Designing an antibody Fv against the Doc toxin

The target was the death on curing protein, or Doc toxin, of Methylovulum miyakonense. Its binding site spanned several strands, neighbouring loops and a short stretch of helix.

Target sequence: MVNKIYLAQIYFTDLSAYKIRPILVIKELDNDCICLQLTSQYRDNRIKLTNDDLIDGILKTDSLIIVPKNFTLHKTVLKRYIGEIKREKAVDIYKNFCKEIGCNK

Starting antibody: VH: QVQLQQSGPELEKPGASVKISCKASGYTFTDYDMNWVKQSHGKSLEWIGLINPFDDRISYNQKFRGKATLTVDKSSSTAYMDLLSLTSEDSAVYFCARQDTNYFSLEYWGSGTPVTVSS VL: DIELTQSPAIMSASPGEKVTMTCSASSSVEVVHWYQQKSGTSPKRWIYDTDTLASGVPGRFSGSGSGNSYSLTISSVEAEDDATYYCQQVYDSPSTFGSGTKVEIK

This is the structural model for those sequences.
Amino acid sequence: MVNKIYLAQIYFTDLSAYKIRPILVIKELDNDCICLQLTSQYRDNRIKLTNDDLIDGILKTDSLIIVPKNFTLHKTVLKRYIGEIKREKAVDIYKNFCKEIGCNK
Amino acid sequence: QVQLQQSGPELEKPGASVKISCKASGYTFTDYDMNWVKQSHGKSLEWIGLINPFDDRISYNQKFRGKATLTVDKSSSTAYMDLLSLTSEDSAVYFCARQDTNYFSLEYWGSGTPVTVSS
Amino acid sequence: DIELTQSPAIMSASPGEKVTMTCSASSSVEVVHWYQQKSGTSPKRWIYDTDTLASGVPGRFSGSGSGNSYSLTISSVEAEDDATYYCQQVYDSPSTFGSGTKVEIK
């Protein structure tokens, strides 16, 4: 599941509401995954993702990956498979994520 | 063949309650969320909420909290919606609709249950 | 809540004409779904994931758009296309629908 993009139904903590978003899996756990959200809204500190960054699948819209905000999601809420990112793009994303959370301090 | 069979028309007085049923067939009931949608005369469709029949997880449109209650009976493959404290504004046609798991569209719709609240 | 504004509310067309209706979202929704409803019947899923035709939908129908602007086009209308068409967003709960575009075929 790592480096794959899925469409997920993401419930808020109180389960009163949800949102449906594409997410990138960065780490697989026993029953859960650590994920980053994709968005179409540009901001300076977001990582651009295009179809050239995929080894499989298709993005209908050029996207950005939100860092360092992340989610731990149960594997069952990961629904439609969208695609898989190239290894070199994954390394770039992991470096940016680590920079933003201060891994080298 | 997927079918969603809804209960028949309801005529009620203000302040009453009504329970609408939606019996599912032709698929595994617990695999898909059941949605409920209101259609008032001269108005667009309003999403009421959904229920996951596997674990009874519910999400409501805040507008319908306290008005609508969603339940399921797994043994009969039936979804229910209770409407409480009826007013004339609750007069509408109510649909159940099965959510597609890949795209979250409403793939199959019930026949609709007209509810009329008279004065 | 994300508001969907459909335009026009009502349109008339003669058989063979091309018609286009729009669905504008108050914020970006990534995709929309479209439903056809004929008078006195339940809605039917018509176009989903913005541009994918549901089973049995004639090839004269197409969908397009991205972000907060979407459209449904009928390349050459037929009498059976007389219906109301609704768009839907599922991006945020509560899910919301447009107010509909009624297509009347002369």

All structures and binding effects described here were computed, not measured. Numbering is sequential along each chain.

Initially, heavy-chain Trp47, Leu50 and Ser59 surrounded target Tyr18, and heavy-chain Phe104 lay against target Leu7 and Ile20. Light-chain Tyr91 and Ser93 paired their backbones with target Ile20 and Tyr18, while light-chain Asp92 formed a salt bridge with target Arg21. Each mutant was built on and compared with the reference, the best design so far.

The first mutant had aspartate in place of heavy-chain Tyr103, and threonine, tryptophan and glycine in place of light-chain Val31, Tyr91 and Ser93. Predicted binding was about the same, and the reference stayed. The tryptophan reached target Leu7 and Ile20, but the aspartate lost contact with target Arg80, and the glycine held target Tyr18 by its backbone alone. Gains and losses may have cancelled.

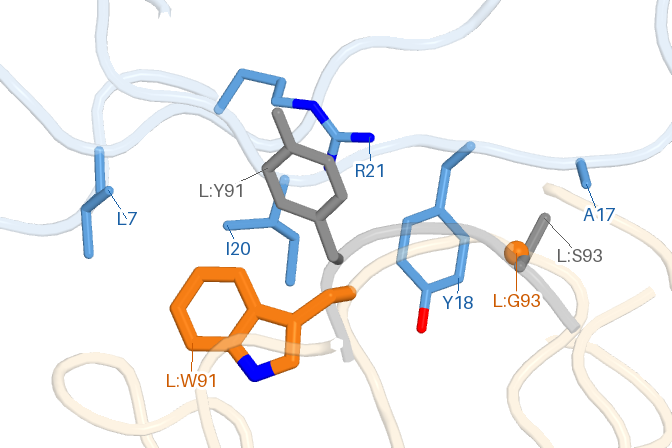
Tryptophan and glycine in place of light-chain Tyr91 and Ser93 near target Tyr18 and Ile20, with old side chains gray, new ones orange and target residues blue. In every panel, a dashed line is a polar contact in that particular model; a bond that most other predictions lack is treated as absent in the text.

The second mutant put isoleucine and proline in place of heavy-chain Phe54 and Thr101, and arginine and glycine in place of light-chain Tyr91 and Ser93. Predicted binding was stronger, and this became the reference. The antibody shifted, the isoleucine met target Thr76 where phenylalanine had made no steady contact, and heavy-chain Asp33 gained a salt bridge with target Lys79. The proline only grazed the target. Both light-chain positions kept their backbone pairing, although the arginine sat near the likewise positive target Arg21. No single replacement could be credited.

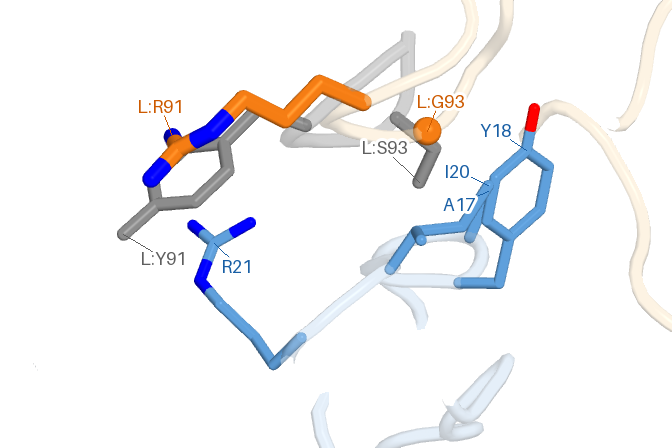
Arginine and glycine in place of light-chain Tyr91 and Ser93, with target Tyr18, Ile20 and Arg21.

Leucine in place of heavy-chain Asn52 made predicted binding stronger and was carried forward. The asparagine had merely brushed target Thr76 and Lys79, whereas leucine rested against target Tyr11, which also gained a hydrogen bond from heavy-chain Asp33. A nonpolar side chain beside an aromatic ring probably contributed more than a poorly engaged amide.

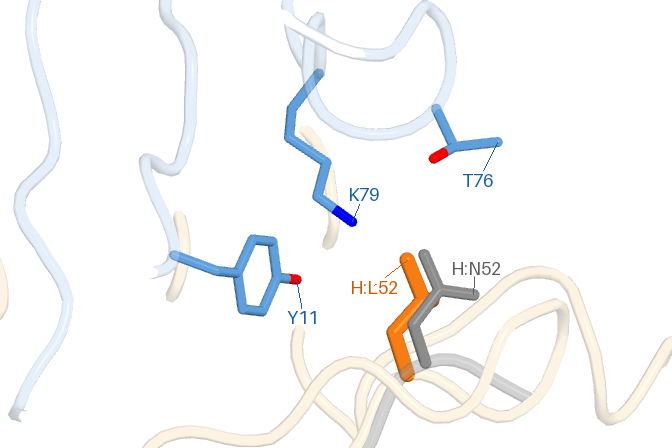
Leucine in place of heavy-chain Asn52, with target Tyr11, Thr76 and Lys79.

With phenylalanine in place of heavy-chain Asp33, predicted binding was essentially unchanged, so aspartate remained. The ring lay against target Tyr11 and Val77 but gave up the hydrogen bond to that tyrosine and the salt bridge with target Lys79. New packing seemingly just repaid the lost polar contacts.

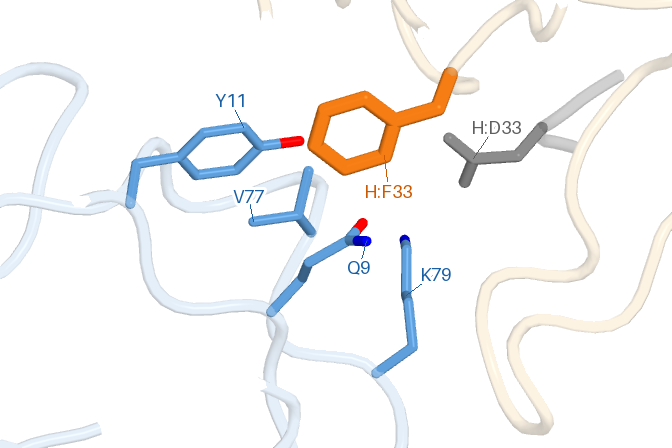
Phenylalanine in place of heavy-chain Asp33, with target Tyr11, Val77 and Lys79.

Glutamate in place of heavy-chain Ser59 gave much weaker predicted binding and was discarded. Serine had hydrogen-bonded to the backbone of target Ser16 and Tyr18. Glutamate touched target Tyr11 and Tyr18 but made neither bond. A carboxylate cannot donate hydrogen bonds as a hydroxyl can, and confining a longer, charged side chain here was probably costly.

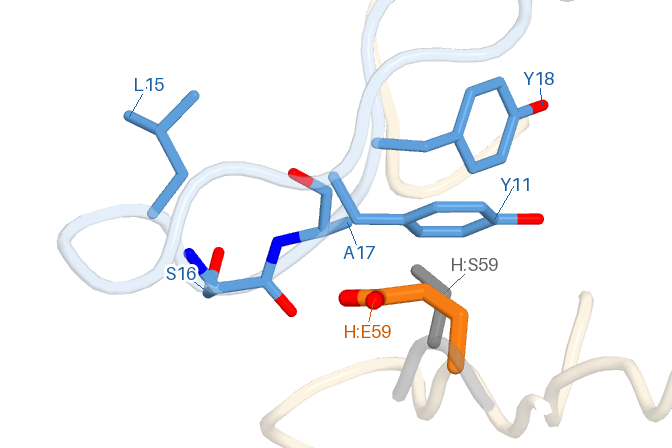
Glutamate in place of heavy-chain Ser59, with target Tyr11, Ser16 and Tyr18.

Threonine in place of light-chain Val90 left predicted binding about level and was not kept. The backbone hydrogen bond to target Tyr18 survived, while valine's contact with target Ile20 disappeared. That contact apparently mattered little when a similarly shaped, more polar residue took over.

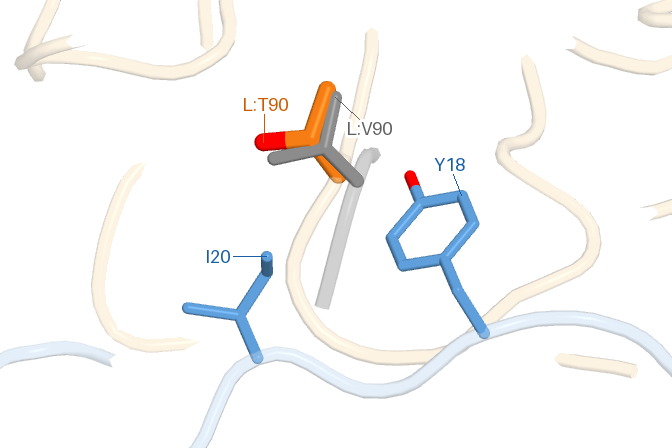
Threonine in place of light-chain Val90, with target Tyr18 and Ile20.

The next mutant combined threonines in place of heavy-chain Leu52 and Ser59 with leucine and tryptophan in place of light-chain Arg91 and Gly93. Its predicted binding was far weaker, and the reference stood. Heavy-chain position 52 lost target Tyr11, and position 59 lost its hydrogen bonds to the target backbone. The new leucine preserved pairing with target Ile20, but the tryptophan lay against target Phe12 and Ala17 without glycine's bond to target Tyr18. Its bulk may have driven the accompanying shift of the antibody, though no replacement was isolated.

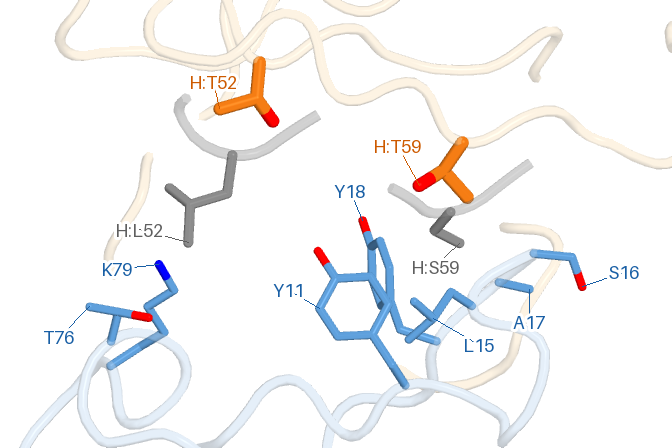
Threonines in place of heavy-chain Leu52 and Ser59, with target Tyr11, Ser16, Ala17 and Tyr18.

When isoleucine stood in place of light-chain Arg91, predicted binding hardly moved, and arginine was retained. The backbone bond to target Ile20 persisted, while both the like-charge approach and a backbone hydrogen bond to target Arg21 vanished. This suggested that the position worked mainly through its backbone.

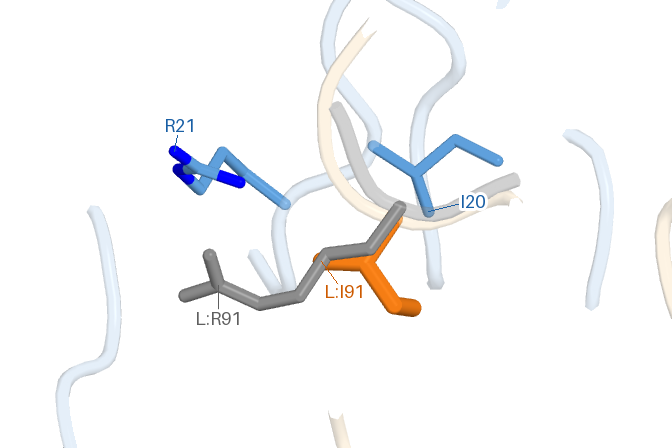
Isoleucine in place of light-chain Arg91, with target Ile20 and Arg21.

Glycine in place of light-chain Asp92 made predicted binding much weaker and was dropped. The salt bridge with target Arg21 gave way to glancing contact with target Tyr18 and Lys19, and heavy-chain Tyr60 lost its backbone pairing with target Leu15. The charge pair may have helped seat both chains.

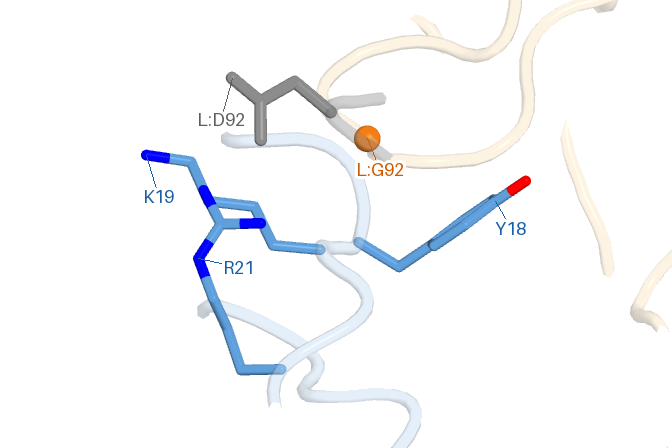
Glycine in place of light-chain Asp92, with target Tyr18, Lys19 and Arg21.

For tyrosine in place of light-chain Gly93, predicted binding was far weaker, so glycine stayed. Glycine had paired with the backbone of target Tyr18, but the mutant could not be placed reliably, leaving its contacts unknown. Serine had fitted here and tryptophan had lost the pairing, so a large ring probably lacked room.

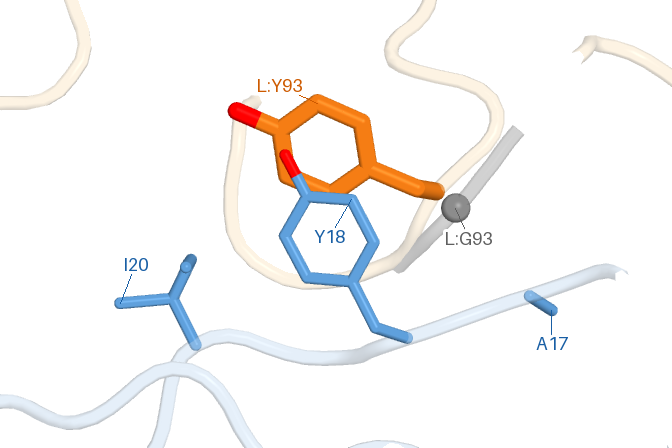
Tyrosine in place of light-chain Gly93, with target Ala17, Tyr18 and Ile20.

Valine in place of light-chain Ser95 produced no clear change in predicted binding and was not adopted. It rested against target Tyr18, which serine had only skimmed, but light-chain Val90 lost its hydrogen bond to the same tyrosine. The extra nonpolar contact may thus have been offset.

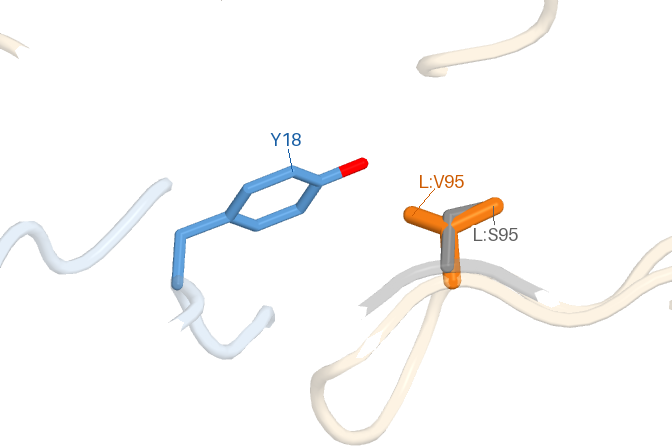
Valine in place of light-chain Ser95, with target Tyr18.

Another mutant carried asparagine and leucine in place of heavy-chain Leu52 and Gln99, and tyrosine and tryptophan in place of light-chain Asp92 and Pro94. Predicted binding became much weaker, and none was kept. The old residues had engaged target Tyr11, Gln9, Arg21 and Ala17, respectively, and no dependable model showed the new contacts. Undoing the helpful leucine and removing the salt bridge were plausible, unseparated causes.

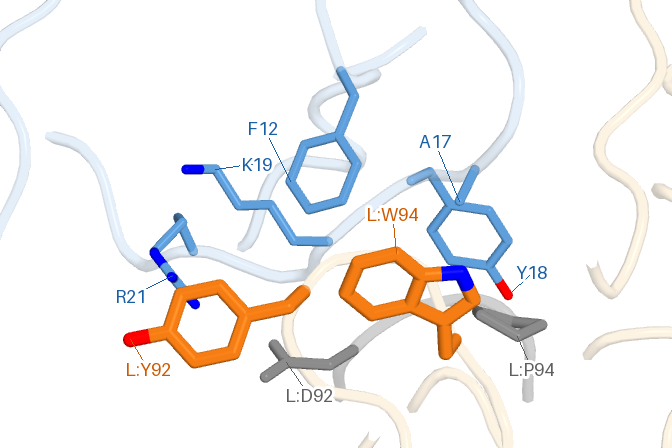
Tyrosine and tryptophan in place of light-chain Asp92 and Pro94, with target Ala17, Tyr18 and Arg21.

With serine in place of light-chain Asp92, predicted binding was far weaker, and the reference held. Serine only brushed target Arg21, formerly the salt-bridge partner. Because serine lacks glycine's unusual flexibility, the two results together pointed to loss of the negative charge as the likely cause.

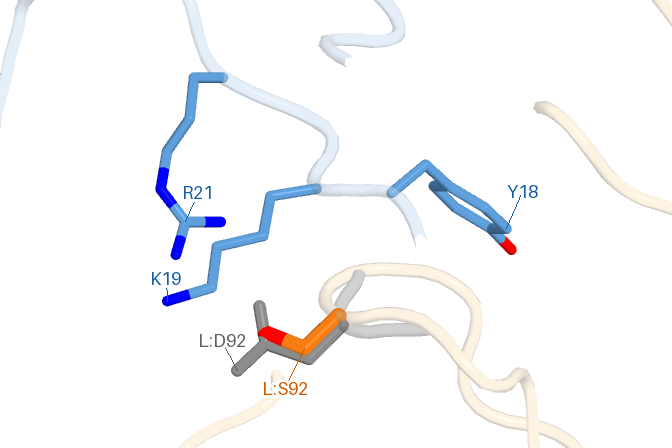
Serine in place of light-chain Asp92, with target Tyr18, Lys19 and Arg21.

Serine and leucine in place of heavy-chain Asp55 and Asn102 were then combined with isoleucine and valine in place of light-chain Asp49 and Asp92. This mutant showed much weaker predicted binding and was set aside. The old heavy-chain residues had made only marginal contacts, but the light-chain aspartates had formed salt bridges with target Lys60 and Arg21, which nonpolar side chains cannot do. The new arrangement was uncertain, although losing light-chain Asp92 might alone have sufficed.

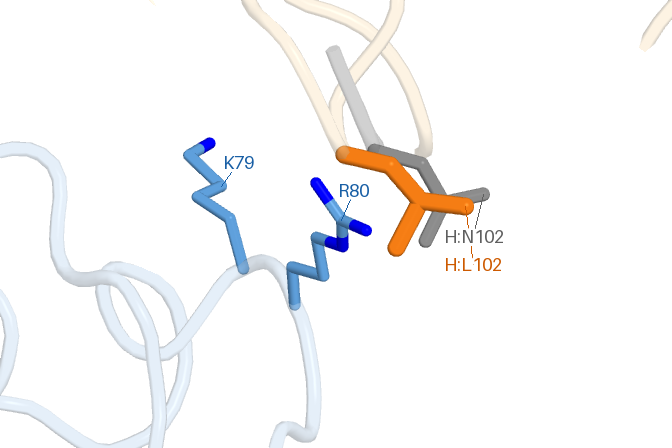
Leucine in place of heavy-chain Asn102, overlaid on the reference pose near target Lys79 and Arg80.

Histidine in place of heavy-chain Asp33 gave stronger predicted binding and entered the reference. It gave up the salt bridge with target Lys79 but settled against target Gln9, Tyr11 and Val77 while still hydrogen-bonding to the tyrosine. Aspartate had offered the bond and phenylalanine the packing, so histidine's polar ring probably gained by supplying both.

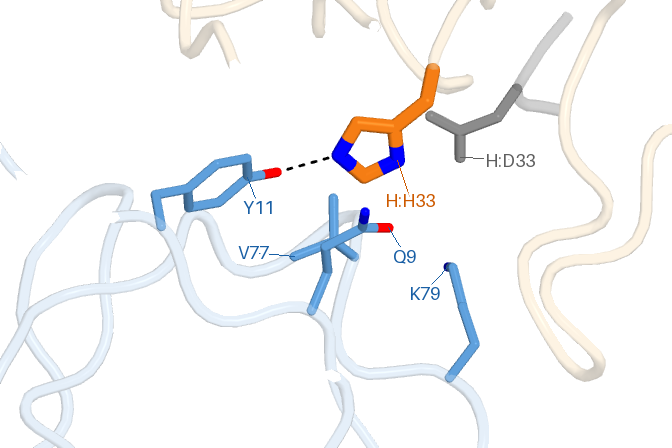
Histidine in place of heavy-chain Asp33, with target Gln9, Tyr11, Val77 and Lys79.

That mutant was the best overall, with a confidently modelled interface and far stronger predicted binding than the start. It carried heavy-chain His33, Leu52, Ile54 and Pro101, and light-chain Arg91 and Gly93.

Final antibody: VH: QVQLQQSGPELEKPGASVKISCKASGYTFTDYHMNWVKQSHGKSLEWIGLILPIDDRISYNQKFRGKATLTVDKSSSTAYMDLLSLTSEDSAVYFCARQDPNYFSLEYWGSGTPVTVSS VL: DIELTQSPAIMSASPGEKVTMTCSASSSVEVVHWYQQKSGTSPKRWIYDTDTLASGVPGRFSGSGSGNSYSLTISSVEAEDDATYYCQQVRDGPSTFGSGTKVEIK

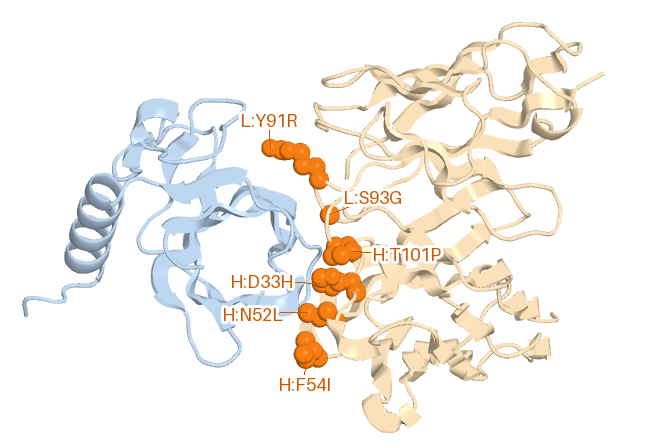
The whole final complex, with the target pale blue, the antibody pale orange and side chains that differ from the start as orange spheres.

In the light chain, the predictions favored aspartate at 92 opposite target Arg21, flanked by backbone pairing to target Ile20 and Tyr18. Position 91 tolerated varied side chains, whereas 93 appeared to need a small one. In the heavy chain, they favored a hydrogen-bonding ring at 33 and a nonpolar side chain at 52, beside target Tyr11 and Val77, with a small serine at 59 against target Ala17 and Tyr18. Heavy-chain Trp47, Leu50 and Phe104 supplied nonpolar contacts but were never varied. The predictions argued against removing the charge at light-chain 92, putting a large ring at light-chain 93, or placing a long acidic side chain at heavy-chain 59.